# Designing a nanobody against a bacterial ATP synthase subunit

The target is a bacterial ATP synthase F1 complex delta/epsilon subunit N-terminal domain-containing protein.

Target sequence: MTTTDIKTNTTLSASIKSKEKILFDGTVRTISSVNERGPFDVLPLHANFITLILNYVILDKGLSTERRFDIEKGVLYVLSNKVDVYVGI

Starting nanobody, numbered sequentially along the chain: EVQLQASGGGLVQAGGSLRLSCAASGRISSSAVFAWFRQAPGKEREFVTAIFWSSGGTSYTDSVKGRFTISRDNAKNTVYLEMNSLKPEDTAVYYCATLQRSDGVIYRRPSPYDYWGQGTQVTVSS

Structure prediction before any mutation:
């Protein structure tokens, strides 16, 4: 009942997978990670892009629904408002 | 090329408000991100907030959430920073910056940003 994304008009579809299992599948307001250009935020409905990522994936950074996944390396794909993250690659 | 002019800084007492403007000249990409960074004496530039030019989607550093609001006016090619409940810790030179080809993400460090304004001083006295 008490999520801050109730105040927004959009969310992202997000999936985080390793080679063996699905770590997360659901909707979020934001995804944050780190690539060669530094820490970055992905917001709903903005772009299609692919990047290598490292260190972490944070869902809903700074919100009450925040979740953190520590990683070494991964790939983050954003396509048509869906973010697919593959870790352990 | 994009040129940015930041203005609206000044001296204000703690608890006060200021509105900064960042006027852009030149062609602004539909994928552009505009950001405010600030630099206090003796410190490195730090991320404050950013906005996607087309969508208006925003991101804020934790220390300013609820007090600062970024906005843009596409018709005037201007980005604003409304600063409320100002604290002495907010004292800094405020810089606007833009990344014209953002790939749809907001970067929280200065190095990805292509163009920078000269900055405007904000001083908050107790």
């Amino acid at each position: 009942m008490t999520t801050t994304d109730i105040k927004t008009n959009t969310t992202l579809s997000a999936s985080i997978k390793s080679k063996e299992k699905i770590l997360f599948d659901g909707t979020v307001r934001t995804i944050s990670s780190v690539n060669e250009r530094g820490p970055f935020d992905v917001l709903p409905l903005h772009a299609n892009f692919i990047t290598l990522i490292l260190n972490y994936v944070i869902l809903d950074k700074g919100l009450s629904t925040e979740r953190r996944f520590d990683i070494e390396k991964g790939v983050l794909y954003v396509l048509s408002n869906k973010v697919d993250v593959y870790v352990g690659i | 090329e994009v040129q940015l002019q930041a203005s609206g800084g000044g001296l204000v007492q703690a608890g006060g408000s200021l509105r900064l403007s960042c006027a852009a000249s030149g062609r602004i990409s539909s994928s552009a991100v505009f950001a405010w960074f600030r630099q206090a004496p003796g410190k490195e530039r730090e991320f404050v907030t950013a906005i996607f030019w087309s969508s208006g989607g925003t991101s804020y550093t934790d220390s300013v959430k609820g007090r600062f609001t970024i906005s843009r006016d596409n018709a005037k090619n201007t980005v604003y920073l409304e600063m409320n409940s100002l604290k002495p810790e907010d004292t800094a030179v405020y810089y606007c910056a833009t990344l014209q080809r953002s790939d749809g993400v907001i970067y929280r460090r200065p190095s990805p940003y292509d163009y920078w304004g000269q900055g405007t001083q904000v001083t908050v006295s107790s």

All structures and outcomes here are computed predictions, not measurements.

## Ile106Leu and Ser111Asn

Q: What is the expected effect of these two binder replacements?

A: They are expected to diminish binding relative to the parent sequence, meaning the best design so far. In CDR3, Ile106 makes a backbone hydrogen bond with target Asp41, while Ser111 only grazes target Arg37. The mutant cannot be placed reliably, so the cause is unclear.

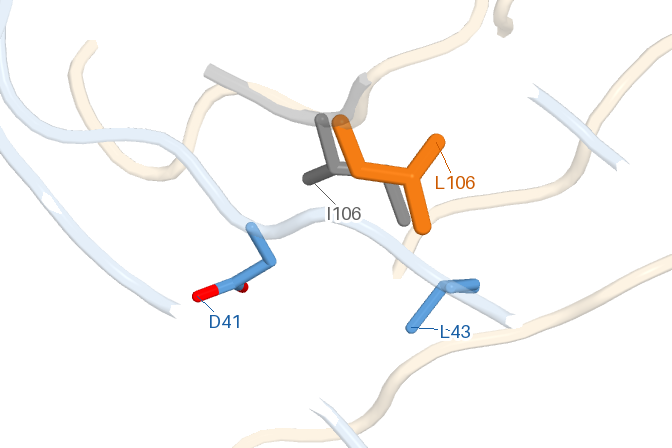
Ile106Leu near target Asp41 and Leu43, with the old side chain gray, the new one orange and target residues blue. In every panel, a dashed line is a polar contact in that particular model; the text follows the consensus of the predictions, so the two can differ.

## Phe52Trp

Q: Does Phe52Trp leave predicted affinity intact?

A: No, predicted affinity drops sharply. Phe52, in CDR2, rests against target Leu43 and His46. With tryptophan the model finds no convincing arrangement, perhaps because the larger ring does not fit.

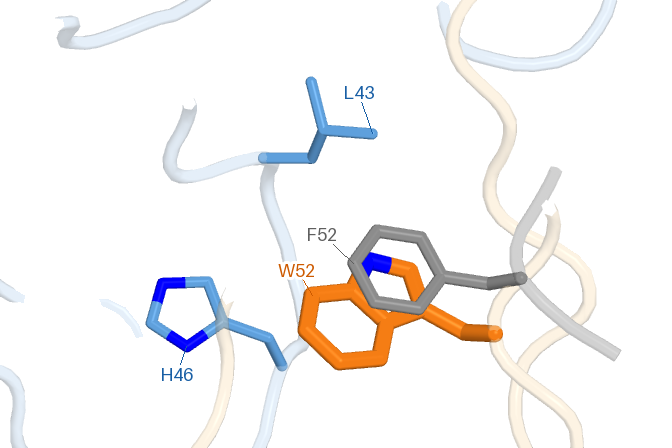
Phe52Trp near target Leu43 and His46.

## Val105Met and Tyr107Pro

Q: How does modelled binding shift with this pair?

A: It shifts far downward. Val105 contacts target Phe40 and Phe49, while Tyr107 hydrogen-bonds to target Asn35 and lies against Arg37 and Phe40. The mutant's position is uncertain. Proline lacks both ring hydroxyl and backbone NH, but either replacement could be responsible.

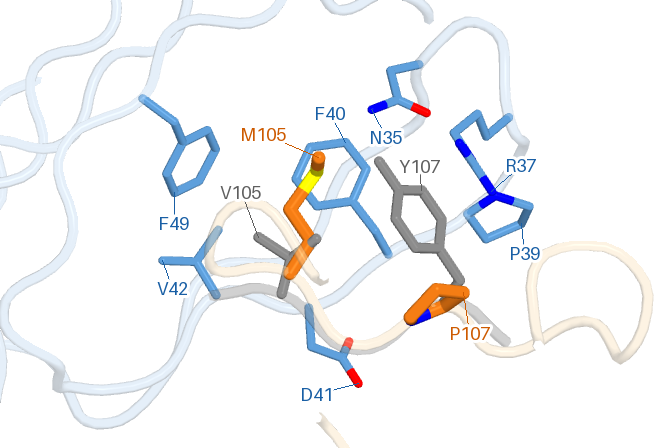
Val105Met and Tyr107Pro near target Asn35, Arg37, Phe40 and Phe49.

## Phe52Asn

Q: Is Phe52Asn predicted to be harmful or helpful?

A: Harmful, apparently, and no dependable complex emerges. A small polar amide is probably a poor substitute for the hydrophobic contact with target Leu43.

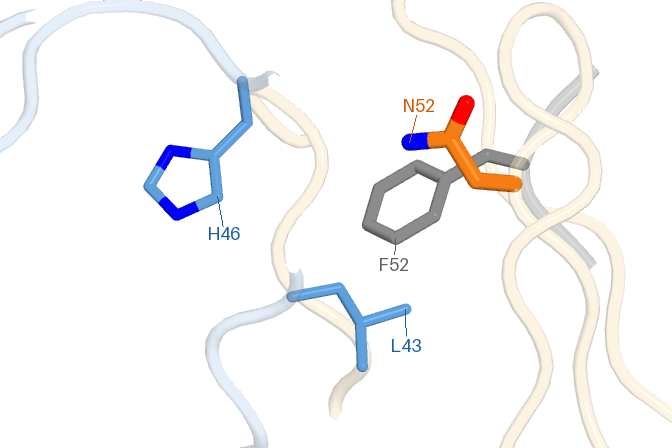
Phe52Asn near target Leu43 and His46.

## Ser55Leu and Thr58Lys

Q: Does this CDR2 pair leave predicted binding intact?

A: Yes, and it greatly improves the prediction. Ser55 hydrogen-bonds to target His46, whereas Leu55 nestles against target Ile6, Leu45 and His46 and forms a backbone hydrogen bond with Ile6. Thr58 only brushes target Leu43, but Lys58 makes a salt bridge with target Asp5.

Binder Arg72 also pairs with Asp5, and binder Gly57 hydrogen-bonds to His46. Added hydrophobic contact and charge pairing may both contribute. This mutant becomes the parent sequence.

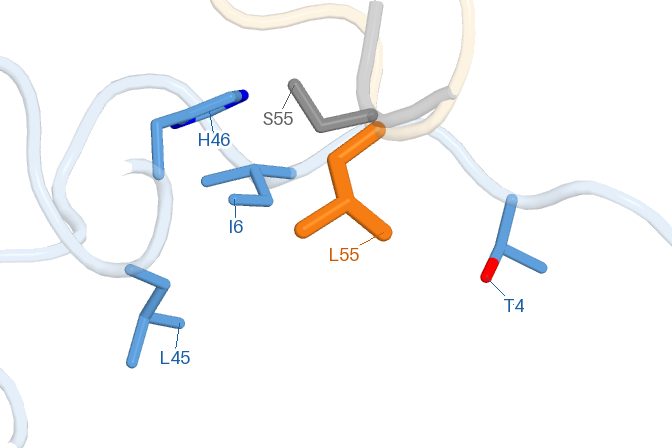
Ser55Leu near target Ile6, Leu45 and His46.

## Asp103Phe and Arg108Tyr

Q: What effect are these CDR3 replacements expected to have?

A: They are expected to diminish binding greatly. Phe103 touches target Phe49, as Asp103 does. Tyr108 keeps the backbone bond to target Pro39 and adds packing against Pro39 and Phe40, but loses the Lys61 contact and trades the Asp41 salt bridge for a hydrogen bond.

The binder also moves, separating Leu55 from target Ile6 and Arg72 from target Asp5. These losses may outweigh the new packing.

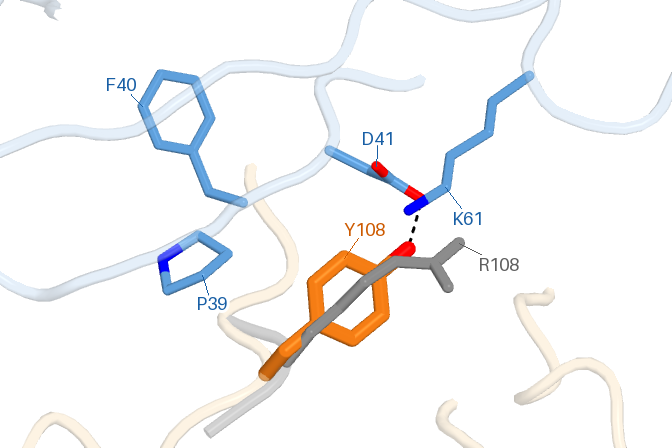
Arg108Tyr near target Pro39, Phe40, Asp41 and Lys61.

## Arg101Tyr, Asp103Arg and Pro112Tyr

Q: Does predicted affinity survive these three replacements?

A: No, it falls steeply. In the parent sequence, Arg101 has no stable partner, Asp103 touches target Phe49 and Pro112 leans on target Arg37. Without a trustworthy structure for the mutant, no single replacement can be blamed.

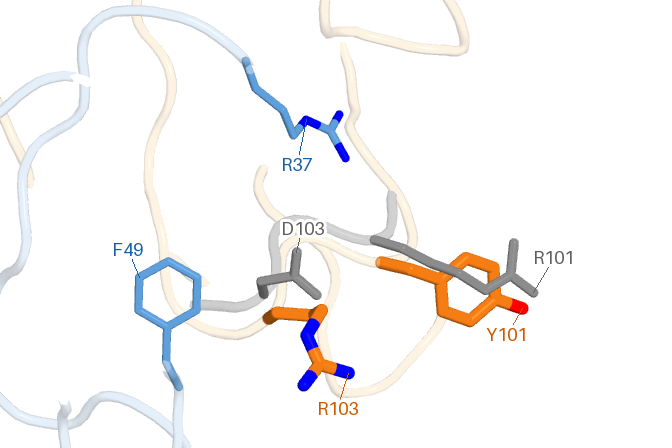
Asp103Arg and Arg101Tyr, with target Arg37 and Phe49.

## Phe52Leu, Asp103Phe and Arg108Tyr

Q: How does modelled binding shift with this combination?

A: It shifts upward. Leu52 contacts target Leu43 and Leu45, where Phe52 meets Leu43 and His46. Phe103 reaches target Ala47 as well as Phe49, and Tyr108 again packs along target Pro39, Phe40 and Asp41, hydrogen-bonding to Asp41.

As the binder resettles, Gly104 gains a backbone bond with target Leu43, Leu55 exchanges target Ile6 for Asn9, and Gly57 releases target His46. Only Phe52Leu separates this mutant from the Asp103Phe and Arg108Tyr pair, so it makes the difference in this setting, perhaps by letting the binder sit closer. All three replacements enter the parent sequence.

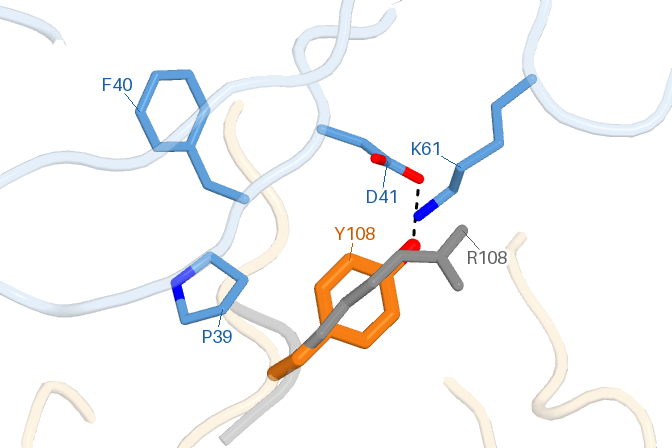
Arg108Tyr near target Pro39, Phe40, Asp41 and Lys61.

## Ser31Asn, Ser54Asp and Leu55Gly

Q: Does the model find this trio harmful or helpful?

A: Harmful, apparently. Both serines skim target Leu45. Asn31 makes no lasting contact, while Asp54 hydrogen-bonds to target His46. Gly55 gives up leucine's packing against target Asn9 and Leu45. The binder shifts and gains other contacts, including a backbone bond from Gly56 to target Lys7, but these seem insufficient to compensate.

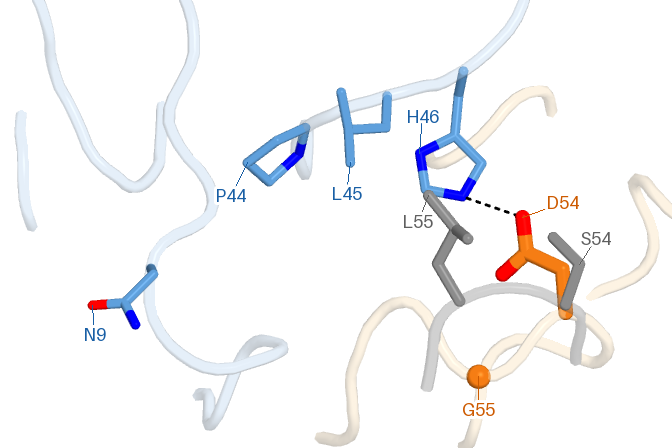
Leu55Gly and Ser54Asp near target Asn9, Leu45 and His46.

## Val33Ala

Q: Does Val33Ala leave predicted binding intact?

A: Yes, and it improves the prediction. Neither side chain at this CDR1 position touches the target consistently, so contacts do not explain the gain. Ala33 joins the parent sequence.

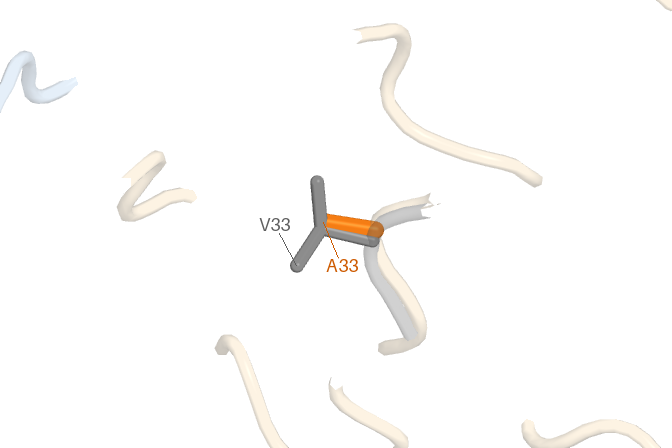
Val33Ala, with no target residue close enough to draw.

## Ser30Ala, Leu52Phe and Ser59Gln

Q: What is the expected effect of these replacements?

A: They are expected to diminish binding markedly. Ala30 loses a faint contact with target Leu45. Phe52 meets the same target leucines as Leu52, and Gln59 keeps serine's hydrogen bond to target Asp41 while adding contact with Leu43. Binder Tyr108 gains target Phe40, but Leu55 loses target Asn9. These modest changes hardly explain the drop, though it fits a preference for leucine at 52.

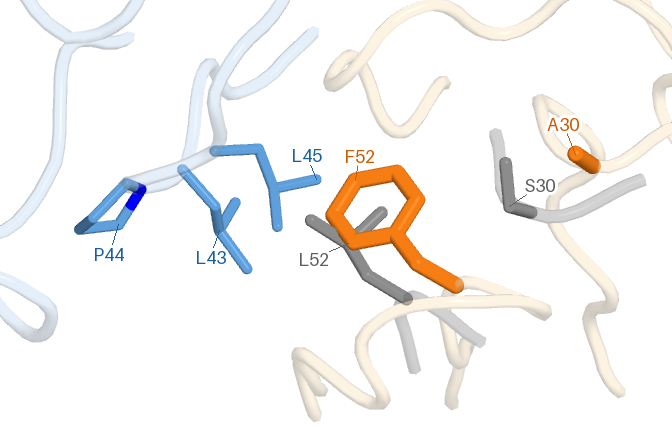
Leu52Phe and Ser30Ala near target Leu43, Pro44 and Leu45.

## Tyr108Leu

Q: Does Tyr108Leu preserve predicted affinity?

A: No, predicted affinity drops. Leucine retains the backbone bond and packing with target Pro39, but loses both the packing and the hydrogen bond with target Asp41. Binder Leu55 also leaves target Asn9. Position 108 seems to need a polar group that complements Asp41.

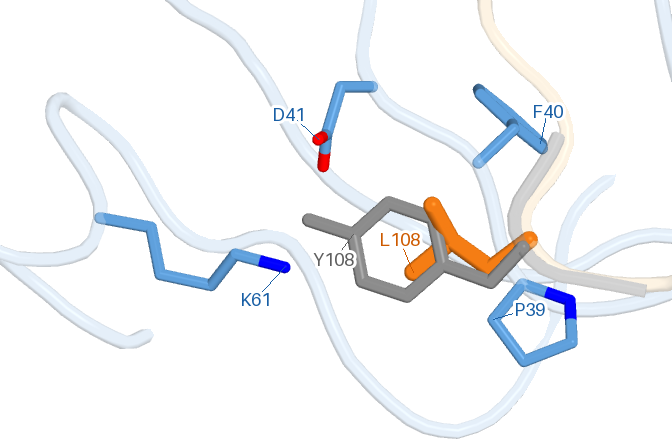
Tyr108Leu near target Pro39, Phe40, Asp41 and Lys61.

## Val105Ile, Tyr107Ala and Pro112Gly

Q: Which way does modelled binding shift with this CDR3 trio?

A: It shifts far downward, and the binder's placement becomes uncertain. In the parent sequence these residues cover target Asn35, Arg37, Phe40 and Phe49. Removing the tyrosine ring and loosening the loop with glycine could both hurt, though the effects cannot be separated.

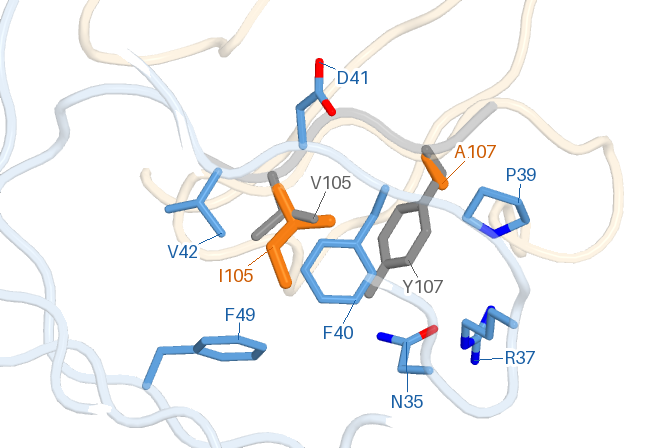
Val105Ile and Tyr107Ala near target Asn35, Arg37, Phe40 and Phe49.

## Ser30Asp, Ser31Arg and Tyr108Glu

Q: Are these replacements predicted to be harmful or helpful?

A: Very harmful, apparently. Positions 30 and 31 still only graze target Leu45. Glu108 keeps the backbone bond to target Pro39 and gains a salt bridge with Lys61, but loses tyrosine's packing and puts a negative charge beside Asp41. That repulsion plausibly contributes, and binder Leu55 also loses target Asn9.

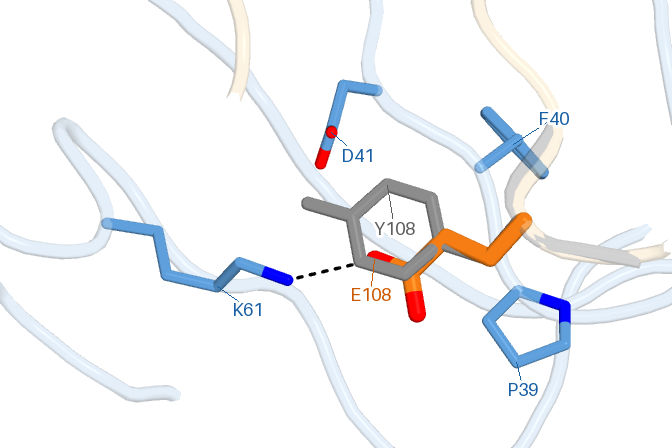
Tyr108Glu near target Pro39, Phe40, Asp41 and Lys61.

## Tyr107Gln

Q: Does Tyr107Gln leave predicted binding intact?

A: No, it severely impairs predicted binding. Glutamine still touches target Arg37, but loses the hydrogen bond to Asn35 and the packing against Phe40. Tyrosine probably suits this spot because it offers both a flat aromatic face and a hydroxyl.

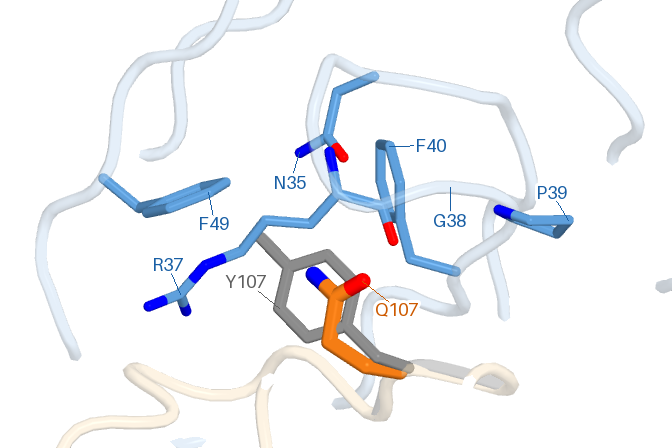
Tyr107Gln near target Asn35, Arg37 and Phe40.

## Leu52Tyr and Leu55Arg

Q: What effect is expected from this CDR2 pair?

A: It is expected to diminish binding greatly. Tyr52 makes only glancing contact with target Leu43, Leu45 and Ala47, while Arg55 keeps Leu45 but loses Asn9. Binder Tyr107 gains packing against target Asn35. Larger, more polar side chains seem ill suited to the target's two leucines.

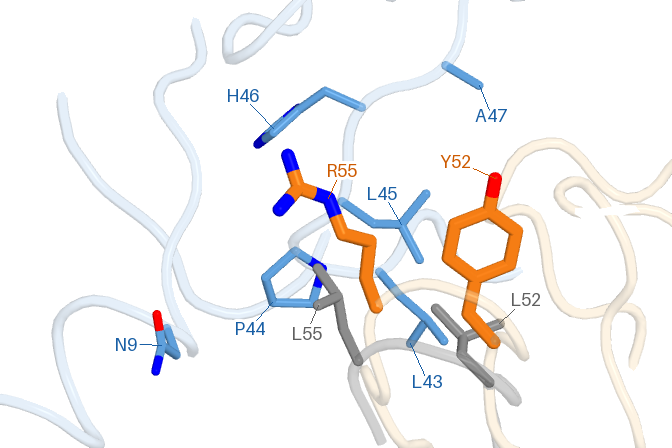
Leu52Tyr and Leu55Arg near target Asn9, Leu43, Leu45 and Ala47.

## Leu55Lys and Tyr108Pro

Q: Is predicted affinity intact after these two replacements?

A: No, it drops sharply, and the model cannot settle on a complex. Lysine brings a charge to the position beside target Leu45. Proline lacks the backbone NH and hydroxyl that tyrosine can offer target Pro39 and Asp41. Either could contribute.

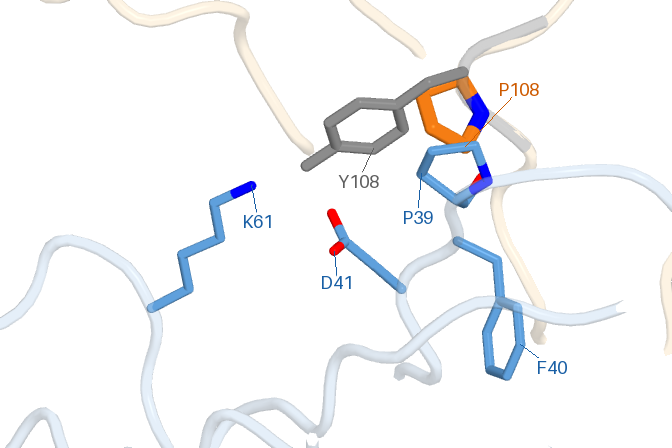
Tyr108Pro laid onto the parent sequence's pose, near target Pro39, Phe40, Asp41 and Lys61.

## The best design and what the target wants

The best design carries Val33Ala, Phe52Leu, Ser55Leu, Thr58Lys, Asp103Phe and Arg108Tyr. It is predicted to bind far better than the starting nanobody, with a confidently modelled interface.

Final sequence: EVQLQASGGGLVQAGGSLRLSCAASGRISSSAAFAWFRQAPGKEREFVTAILWSLGGKSYTDSVKGRFTISRDNAKNTVYLEMNSLKPEDTAVYYCATLQRSFGVIYYRPSPYDYWGQGTQVTVSS

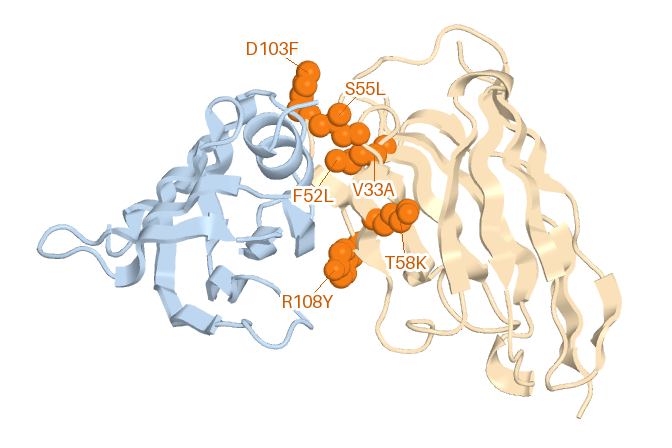
The final complex, with the target pale blue, the binder pale orange and side chains that differ from the start as orange spheres.

The predictions favor a CDR3 running along the target's strand, with backbone bonds from binder 104, 106 and 108 to target Leu43, Asp41 and Pro39. Binder Val105 covers target Phe40 and Phe49, and Pro112 meets target Arg37. Tyrosine is favored at 107 for target Asn35 and Phe40, and at 108 for target Asp41, which binder Ser59 also hydrogen-bonds.

In CDR2, they favor leucines at 52 and 55 against the target's Leu43 and Leu45 patch. Phe103 and Tyr108 bring a gain only alongside Leu52, Lys58 is never tested apart from Leu55, and Ala33 helps without a steady contact.

The predictions argue against bulky rings or asparagine at 52, losing the ring at 107, and leucine at 108. Less certainly, since they come with other replacements, they disfavor glycine or positive charge at 55, negative charge facing target Asp41, and proline at 107 or 108.